# Redesigning a minibinder for heat shock protein 15

The starting design is a 72-residue minibinder with three helices, modelled against heat shock protein 15 from Bacteroidota.

Target sequence: MTEEEIRIDKWLWAVRVFKTRSLASQACRSGKVRINGMVVKPSRDIRCGDVIQISLGSLNKTVEVKAILHNRISAKEVSTYLIDRTPVEEYERQMIIAEMKQEIRPKGKGRPTKRERRDIDRLKDSF

Starting design: QEEEEDFDFLDSDMLQSLAENVKRIARESGASEEIIEIIEEIINIIENTDLSYSEKRRLFRLLIRIYRIISQ

The predicted pose of the binder on its target:
Amino acid sequence: MTEEEIRIDKWLWAVRVFKTRSLASQACRSGKVRINGMVVKPSRDIRCGDVIQISLGSLNKTVEVKAILHNRISAKEVSTYLIDRTPVEEYERQMIIAEMKQEIRPKGKGRPTKRERRDIDRLKDSF
Amino acid sequence: QEEEEDFDFLDSDMLQSLAENVKRIARESGASEEIIEIIEEIINIIENTDLSYSEKRRLFRLLIRIYRIISQ
């Protein structure tokens, strides 16, 4: 099997950035997907080394193409095909937004679980 | 279905992506072997456990704490 061209919408679906091919295509058409600052069509062929910016609601995700694939893969295989270059601060900002929405709607807030405390303690012991 | 939702952004795919990103940064910054092992343990949990939302939140927060430590 030789390397073939793959459309960016198919690749984004294959690496699990979008749950469906249609959502990936729609994101491209609505200007949410960019390479080198330029909005791309869903039919744009990708190459290894391409750096893709994707607007996912309030999250601005950045991924680098590591390899080409043609079928959707499991989450644990994704790092074989992409490098996530999203600033960690973007994930943190998104989580703050999500927590603020939970705080506005009455939802249970608990103490740290036993597991959370154990993991924090283990991390502290590493320093 | 695409969750354009800010509330539901925290799924296993997102958590995996964050964990791998933090691991890459830790390696690039020369973090201790113990920190790398903690991140890898978190990745293993994400990959092999059917996590509740609150468990995903907890791992997310741990990954952010690790990031803050390695970024000092």

The binder's opening loop and third helix lie against the target helix bearing Y91 and M95. Its first helix reaches target R16, L59 and D84, and its second touches target K76. All structures here are predicted, and the binding outcomes are computed from them rather than measured.

Each candidate makes substitutions in the working design, the best binder so far, and is compared with it.

## E20→S

What happens when this first-helix glutamate becomes serine?

Predicted binding is improved, and the candidate becomes the working design. Glutamate rests against target S79, which serine only grazes. The binder shifts, bringing its Q16 onto target A75 and taking its F7 off target Q102. The benefit may come from this repositioning.

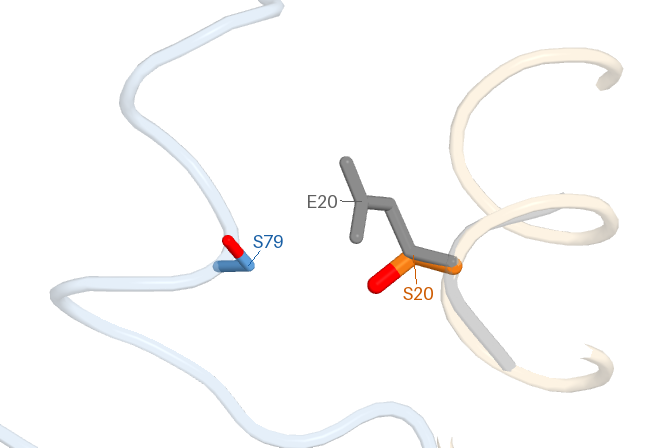
E20→S beside target S79, with the old side chain gray, the new one orange and the target's residues blue. Each close-up shows one of several predicted models, with close polar atoms joined by dashes; the discussion ignores those that don't recur across predictions.

## M14→Y

How does tyrosine compare with methionine in the first helix?

The substitution is computed to be unfavorable and is dropped. Methionine lies against target Y91, whereas tyrosine meets target L59 instead. A flexible chain may fit here better than a rigid ring.

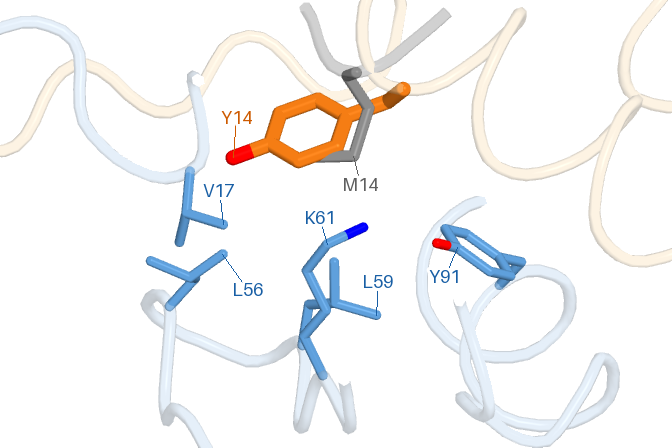
M14→Y among target L56, L59, K61 and Y91.

## E47→L

What does leucine do in place of this second-helix glutamate?

It is predicted to boost binding and joins the working design. Glutamate touches only target K76, while leucine also covers A75, which binder Q16 leaves as the pose adjusts. Alanine's methyl group and lysine's hydrocarbon stem plausibly favor a nonpolar neighbor.

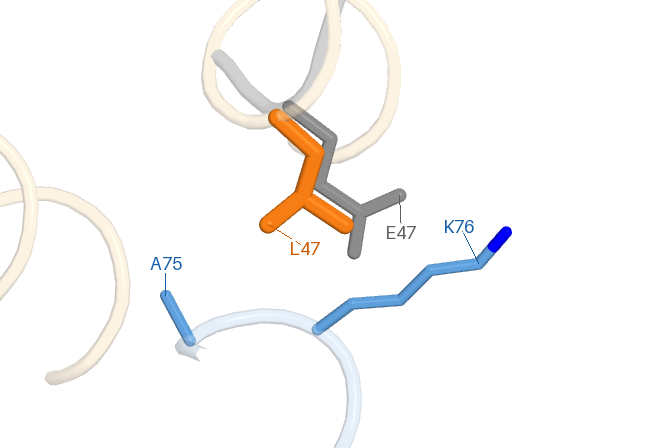
E47→L beside target A75 and K76.

## F9→I + L18→F + N21→R

How does a loop substitution fare with two in the first helix?

The candidate is much less likely to bind, by the model, and is set aside. Beforehand, F9 lies on target Q94, M95 and A98, L18 meets target V88 and Y91, and N21 hydrogen-bonds to the backbone of target T86. The candidate cannot be placed reliably, so its contacts cannot single out a cause.

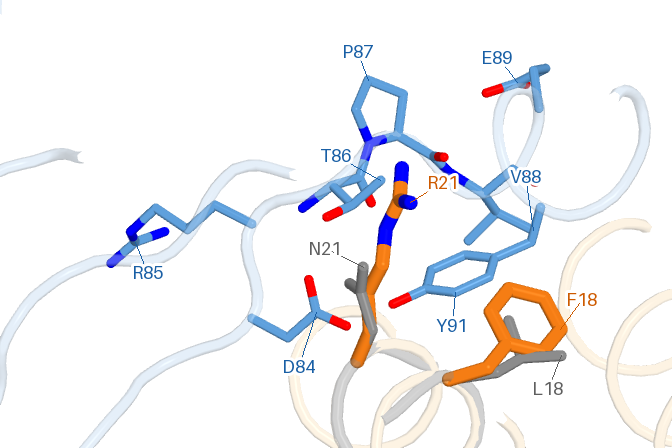
N21→R and L18→F near target D84, T86, V88 and Y91, with the candidate laid onto the earlier pose.

## Q16→R + S17→D + S20→E

What follows from putting three charges on the first helix?

This candidate is expected to be a stronger binder and becomes the working design. Glutamine barely reaches target A75, but arginine stretches across A75 and V78, despite the like charge of the target's own R16. Aspartate turns serine's hydrogen bond with target K61 into a salt bridge and lies against the similarly charged target D84. The restored E20 again meets target S79.

Better coverage and charge pairing may outweigh the repulsions, though the credit belongs to the group.

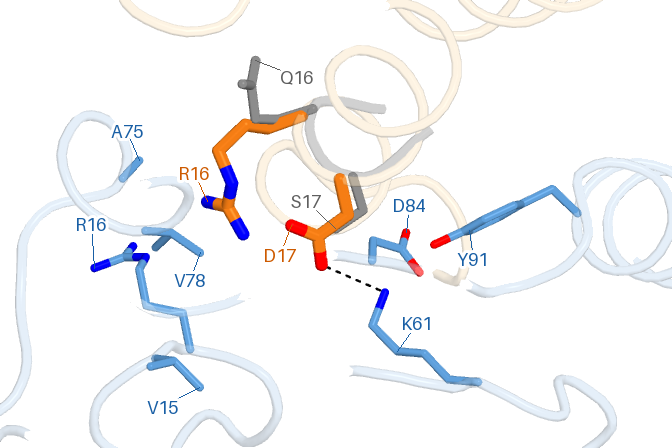
S17→D and Q16→R near target R16, K61, A75, V78 and D84.

## K23→L + R58→D + R61→Y

What if three basic residues with no lasting target contact are replaced?

Predicted binding is essentially unchanged, so the working design stays. L23 remains out of contact. In the third helix, D58 forms a salt bridge with target K124, while Y61 touches target M95 and hydrogen-bonds to E99. These additions bring no clear net benefit.

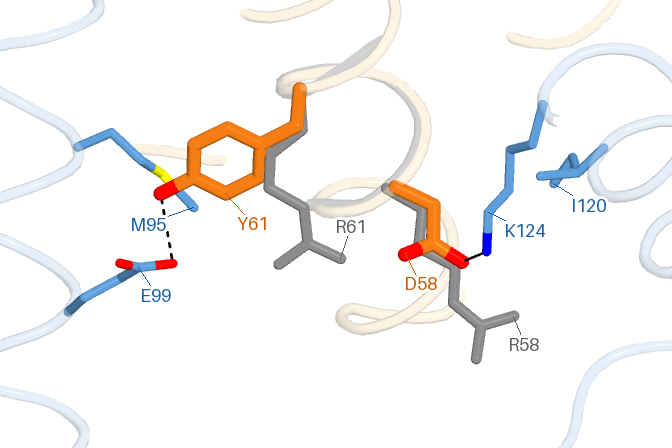
R61→Y and R58→D near target M95, E99 and K124.

## D6→Y + M14→F + R61→Y

What is the effect of adding rings to the loop and the first and third helices?

The combination is computed to be strongly unfavorable and is discarded. Previously unengaged positions 6 and 61 now reach target A98 and M95, respectively, and F14 keeps methionine's partners, target L59 and Y91. However, the binder shifts and its F9 and L10 leave target M95, a loss that may outweigh the additions.

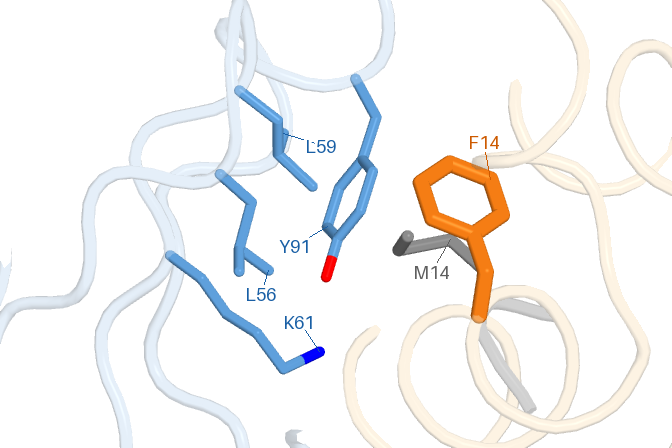
M14→F among target L56, L59, K61 and Y91.

## D13→E + L47→F + F60→V

How does resizing a side chain in each helix play out?

Predicted binding is sharply reduced, and none is kept. E13 lacks aspartate's salt bridge to target R16. V60 retains target M95 but loses Y91, while F47 still covers target A75 and K76. Either loss could matter, but their effects are not separated.

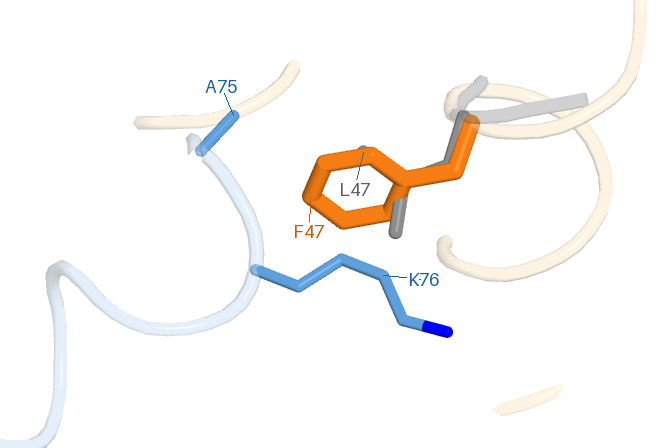
L47→F beside target A75 and K76.

## M14→Y + R16→T + D17→G

What comes of one larger and two smaller residues in the first helix?

A much weaker binder is expected, and the candidate is dropped. Y14 trades target L59 and Y91 for V17 and L56, hydrogen-bonding to the V17 backbone. T16 only skims target A75 and loses V78, and G17 gives up the salt bridge to target K61. Glycine may also loosen the helix.

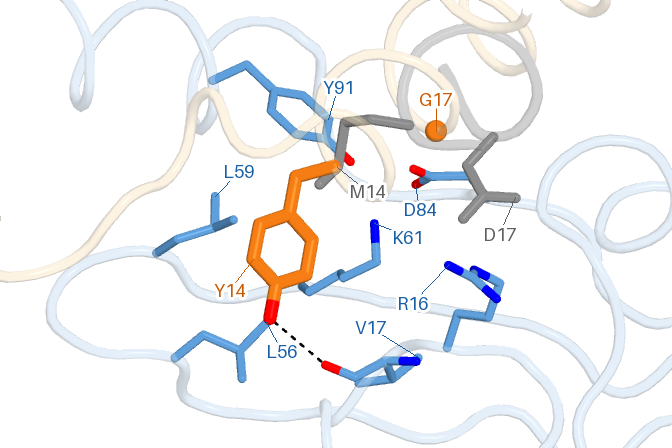
M14→Y and D17→G near target V17, L56, L59, K61 and Y91.

## N21→R

What does this first-helix substitution do alone?

It is predicted to diminish binding greatly and is not kept. Asparagine hydrogen-bonds to the backbone of target D84 and T86, whereas arginine holds only T86. As the pose shifts, binder D17 and R24 also lose target D84. The short amide seems to match this backbone's spacing.

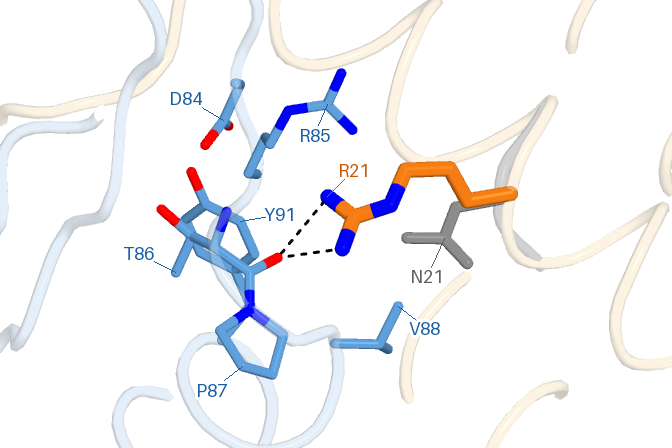
N21→R beside target D84, R85 and T86.

## M14→F

How does phenylalanine fare here by itself?

By the model, binding becomes far less likely, so methionine stays. The ring meets the same target residues, L59 and Y91, but the binder moves and its D17 leaves target D84. As with tyrosine, a rigid ring may be hard to accommodate.

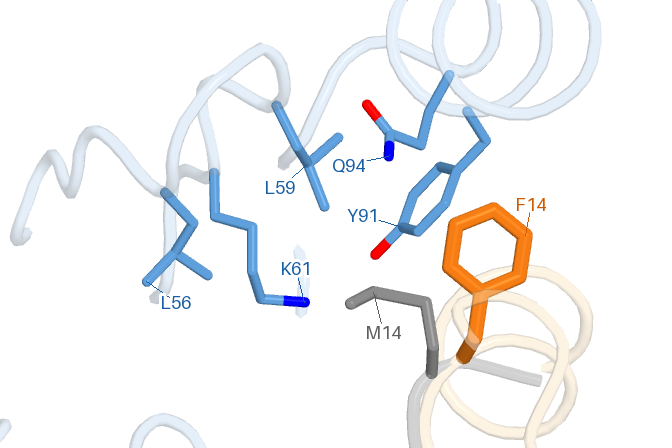
M14→F among target L59, K61, Y91 and Q94.

## F9→I

What happens when this loop residue alone loses its ring?

Predicted binding holds about level, and F9 stays. Isoleucine keeps the contacts with target Y91, Q94 and M95, although binder M14 slips off Y91. Nonpolar bulk seems sufficient here, which suggests that F9→I alone does not explain the earlier triple substitution's result.

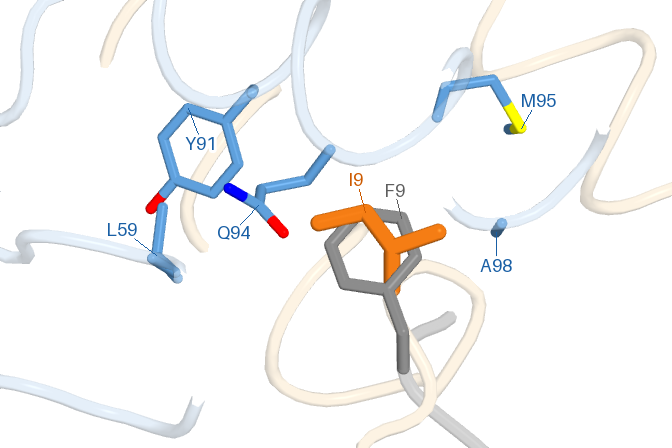
F9→I near target Y91, Q94 and M95.

## Y53→L

What difference does leucine make at this third-helix position?

There is little change in predicted binding, and Y53 remains. Tyrosine only brushes target M95, and leucine has no persistent partner, suggesting a peripheral position.

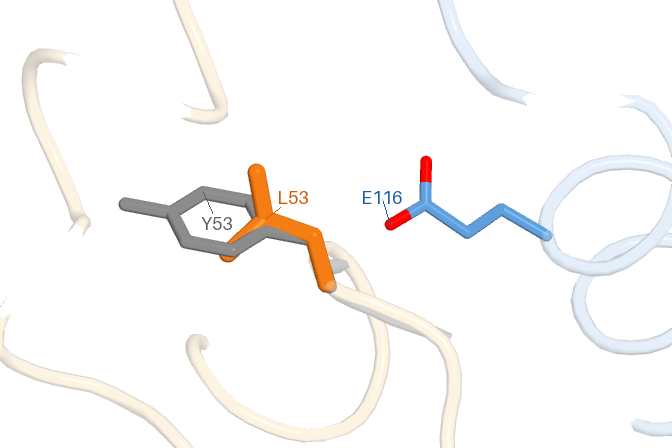
Y53→L with target E116.

## D13→Q

What if this first-helix acid becomes a neutral amide?

The substitution is computed to be highly unfavorable and is discarded. The salt bridge with target R16 disappears, and the binder's own R16 leaves target A75 and V78. Since the glutamate candidate also lacks that bridge, aspartate's short reach probably matters along with its charge.

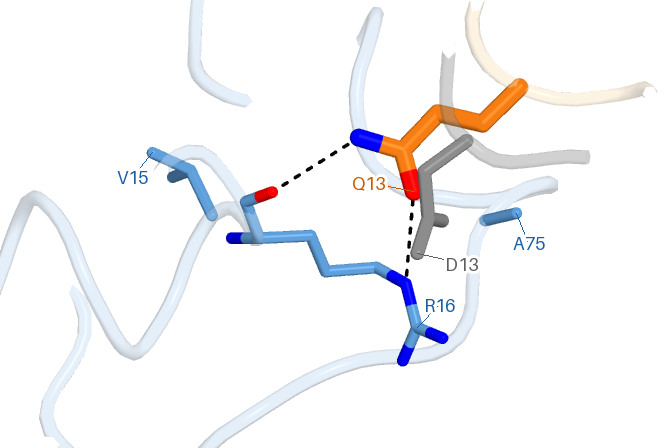
D13→Q near target V15, R16 and A75.

## R16→Q + R24→G + L47→F

How does replacing two first-helix arginines combine with a ring in the second helix?

Predicted binding falls steeply, and the working design stands. The substitutions replace the side chains covering target A75, K76 and V78 and remove R24's hydrogen bond to the target's D84 backbone. No dependable pose emerges, leaving the cause unresolved.

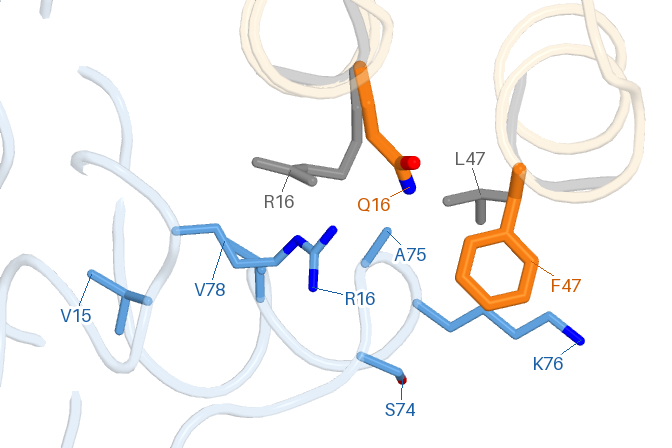
R16→Q and L47→F near target A75, K76 and V78, with the candidate laid onto the earlier pose.

## D11→E

What does lengthening this loop acid do?

The candidate is expected to be a weaker binder and is dropped. Aspartate's faint contact with target K19 vanishes and the pose shifts, with binder F9 leaving target Q94 and binder M14 leaving target L59. The cost may be indirect, through the loop's shape.

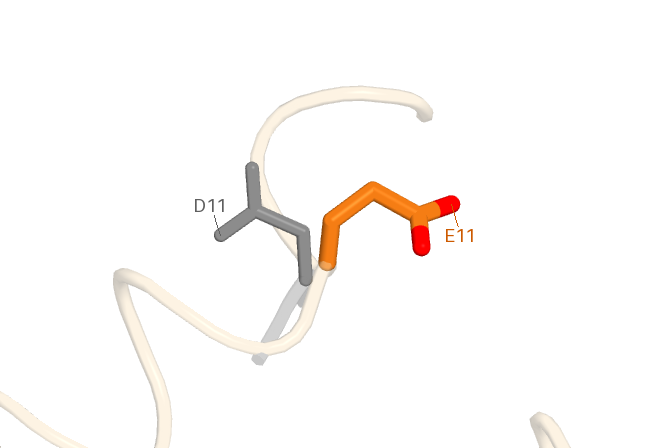
D11→E, with no target residue close enough to be drawn.

## E3→D + F7→W + D17→N

How do two loop substitutions fare with an amide in the first helix?

Together they are predicted to diminish binding, and none is carried forward. Position 3 stays out of contact, and W7 touches target A98 as phenylalanine does. Asparagine cannot keep aspartate's salt bridge to target K61, a plausible cause that is not isolated here.

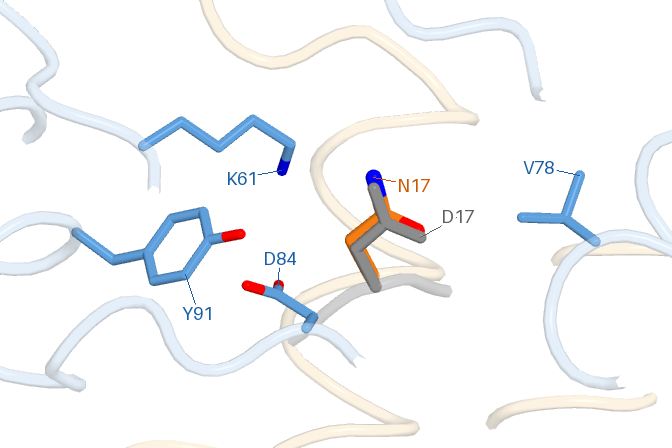
D17→N among target K61, V78, D84 and Y91.

## R57→H

How does histidine compare with arginine in the third helix?

Predicted binding stays much the same, so R57 is retained. Both residues lie against target M95, and histidine's added hydrogen bond to target E99 brings no clear advantage.

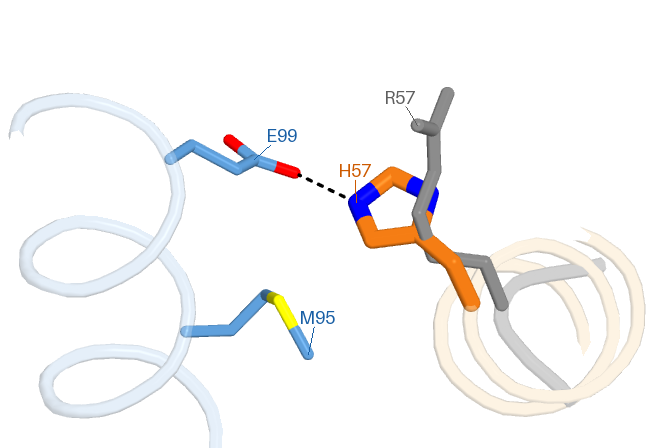
R57→H beside target M95 and E99.

## What the target asks of a binder

The best design overall carries Q16→R + S17→D + E47→L, with E20 back as it began. Its modelled interface is confident, and its predicted binding is greatly improved over the start.

Final design: QEEEEDFDFLDSDMLRDLAENVKRIARESGASEEIIEIIEEIINIILNTDLSYSEKRRLFRLLIRIYRIISQ

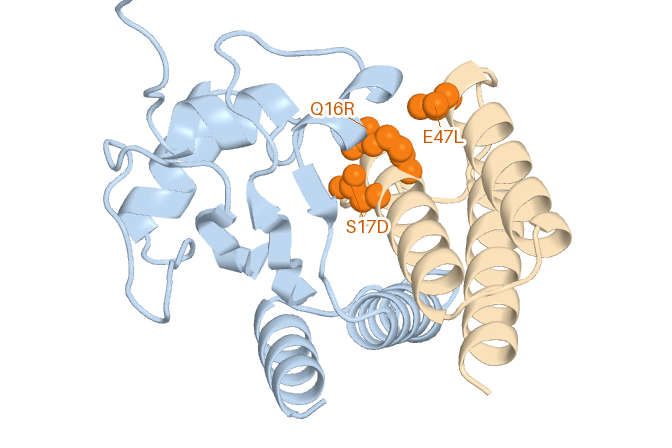
The final complex, with the target pale blue, the binder pale orange and side chains that differ from the start as orange spheres.

The predictions favor nonpolar cover for target L59, V88, Y91 and M95, supplied by binder F9, L10, M14, L18 and F60. Position 14 prefers flexible methionine to either ring tried, while position 9 tolerates isoleucine. Leucine at binder position 47 suits target A75 and K76.

They also favor short, well-placed polar groups: binder D13 pairing with target R16, and binder N21 bonding to the backbone of target D84 and T86. Binder D17 against target K61 and binder R16 across target A75 and V78 are supported as part of a group. Binder Y67 and R68 meet target E89 and E92, but are never varied.

The predictions argue against rings at binder position 14, arginine at 21, glutamine at 13 and glutamate at 11. Extra contacts with target E99 or K124 offer no evident gain.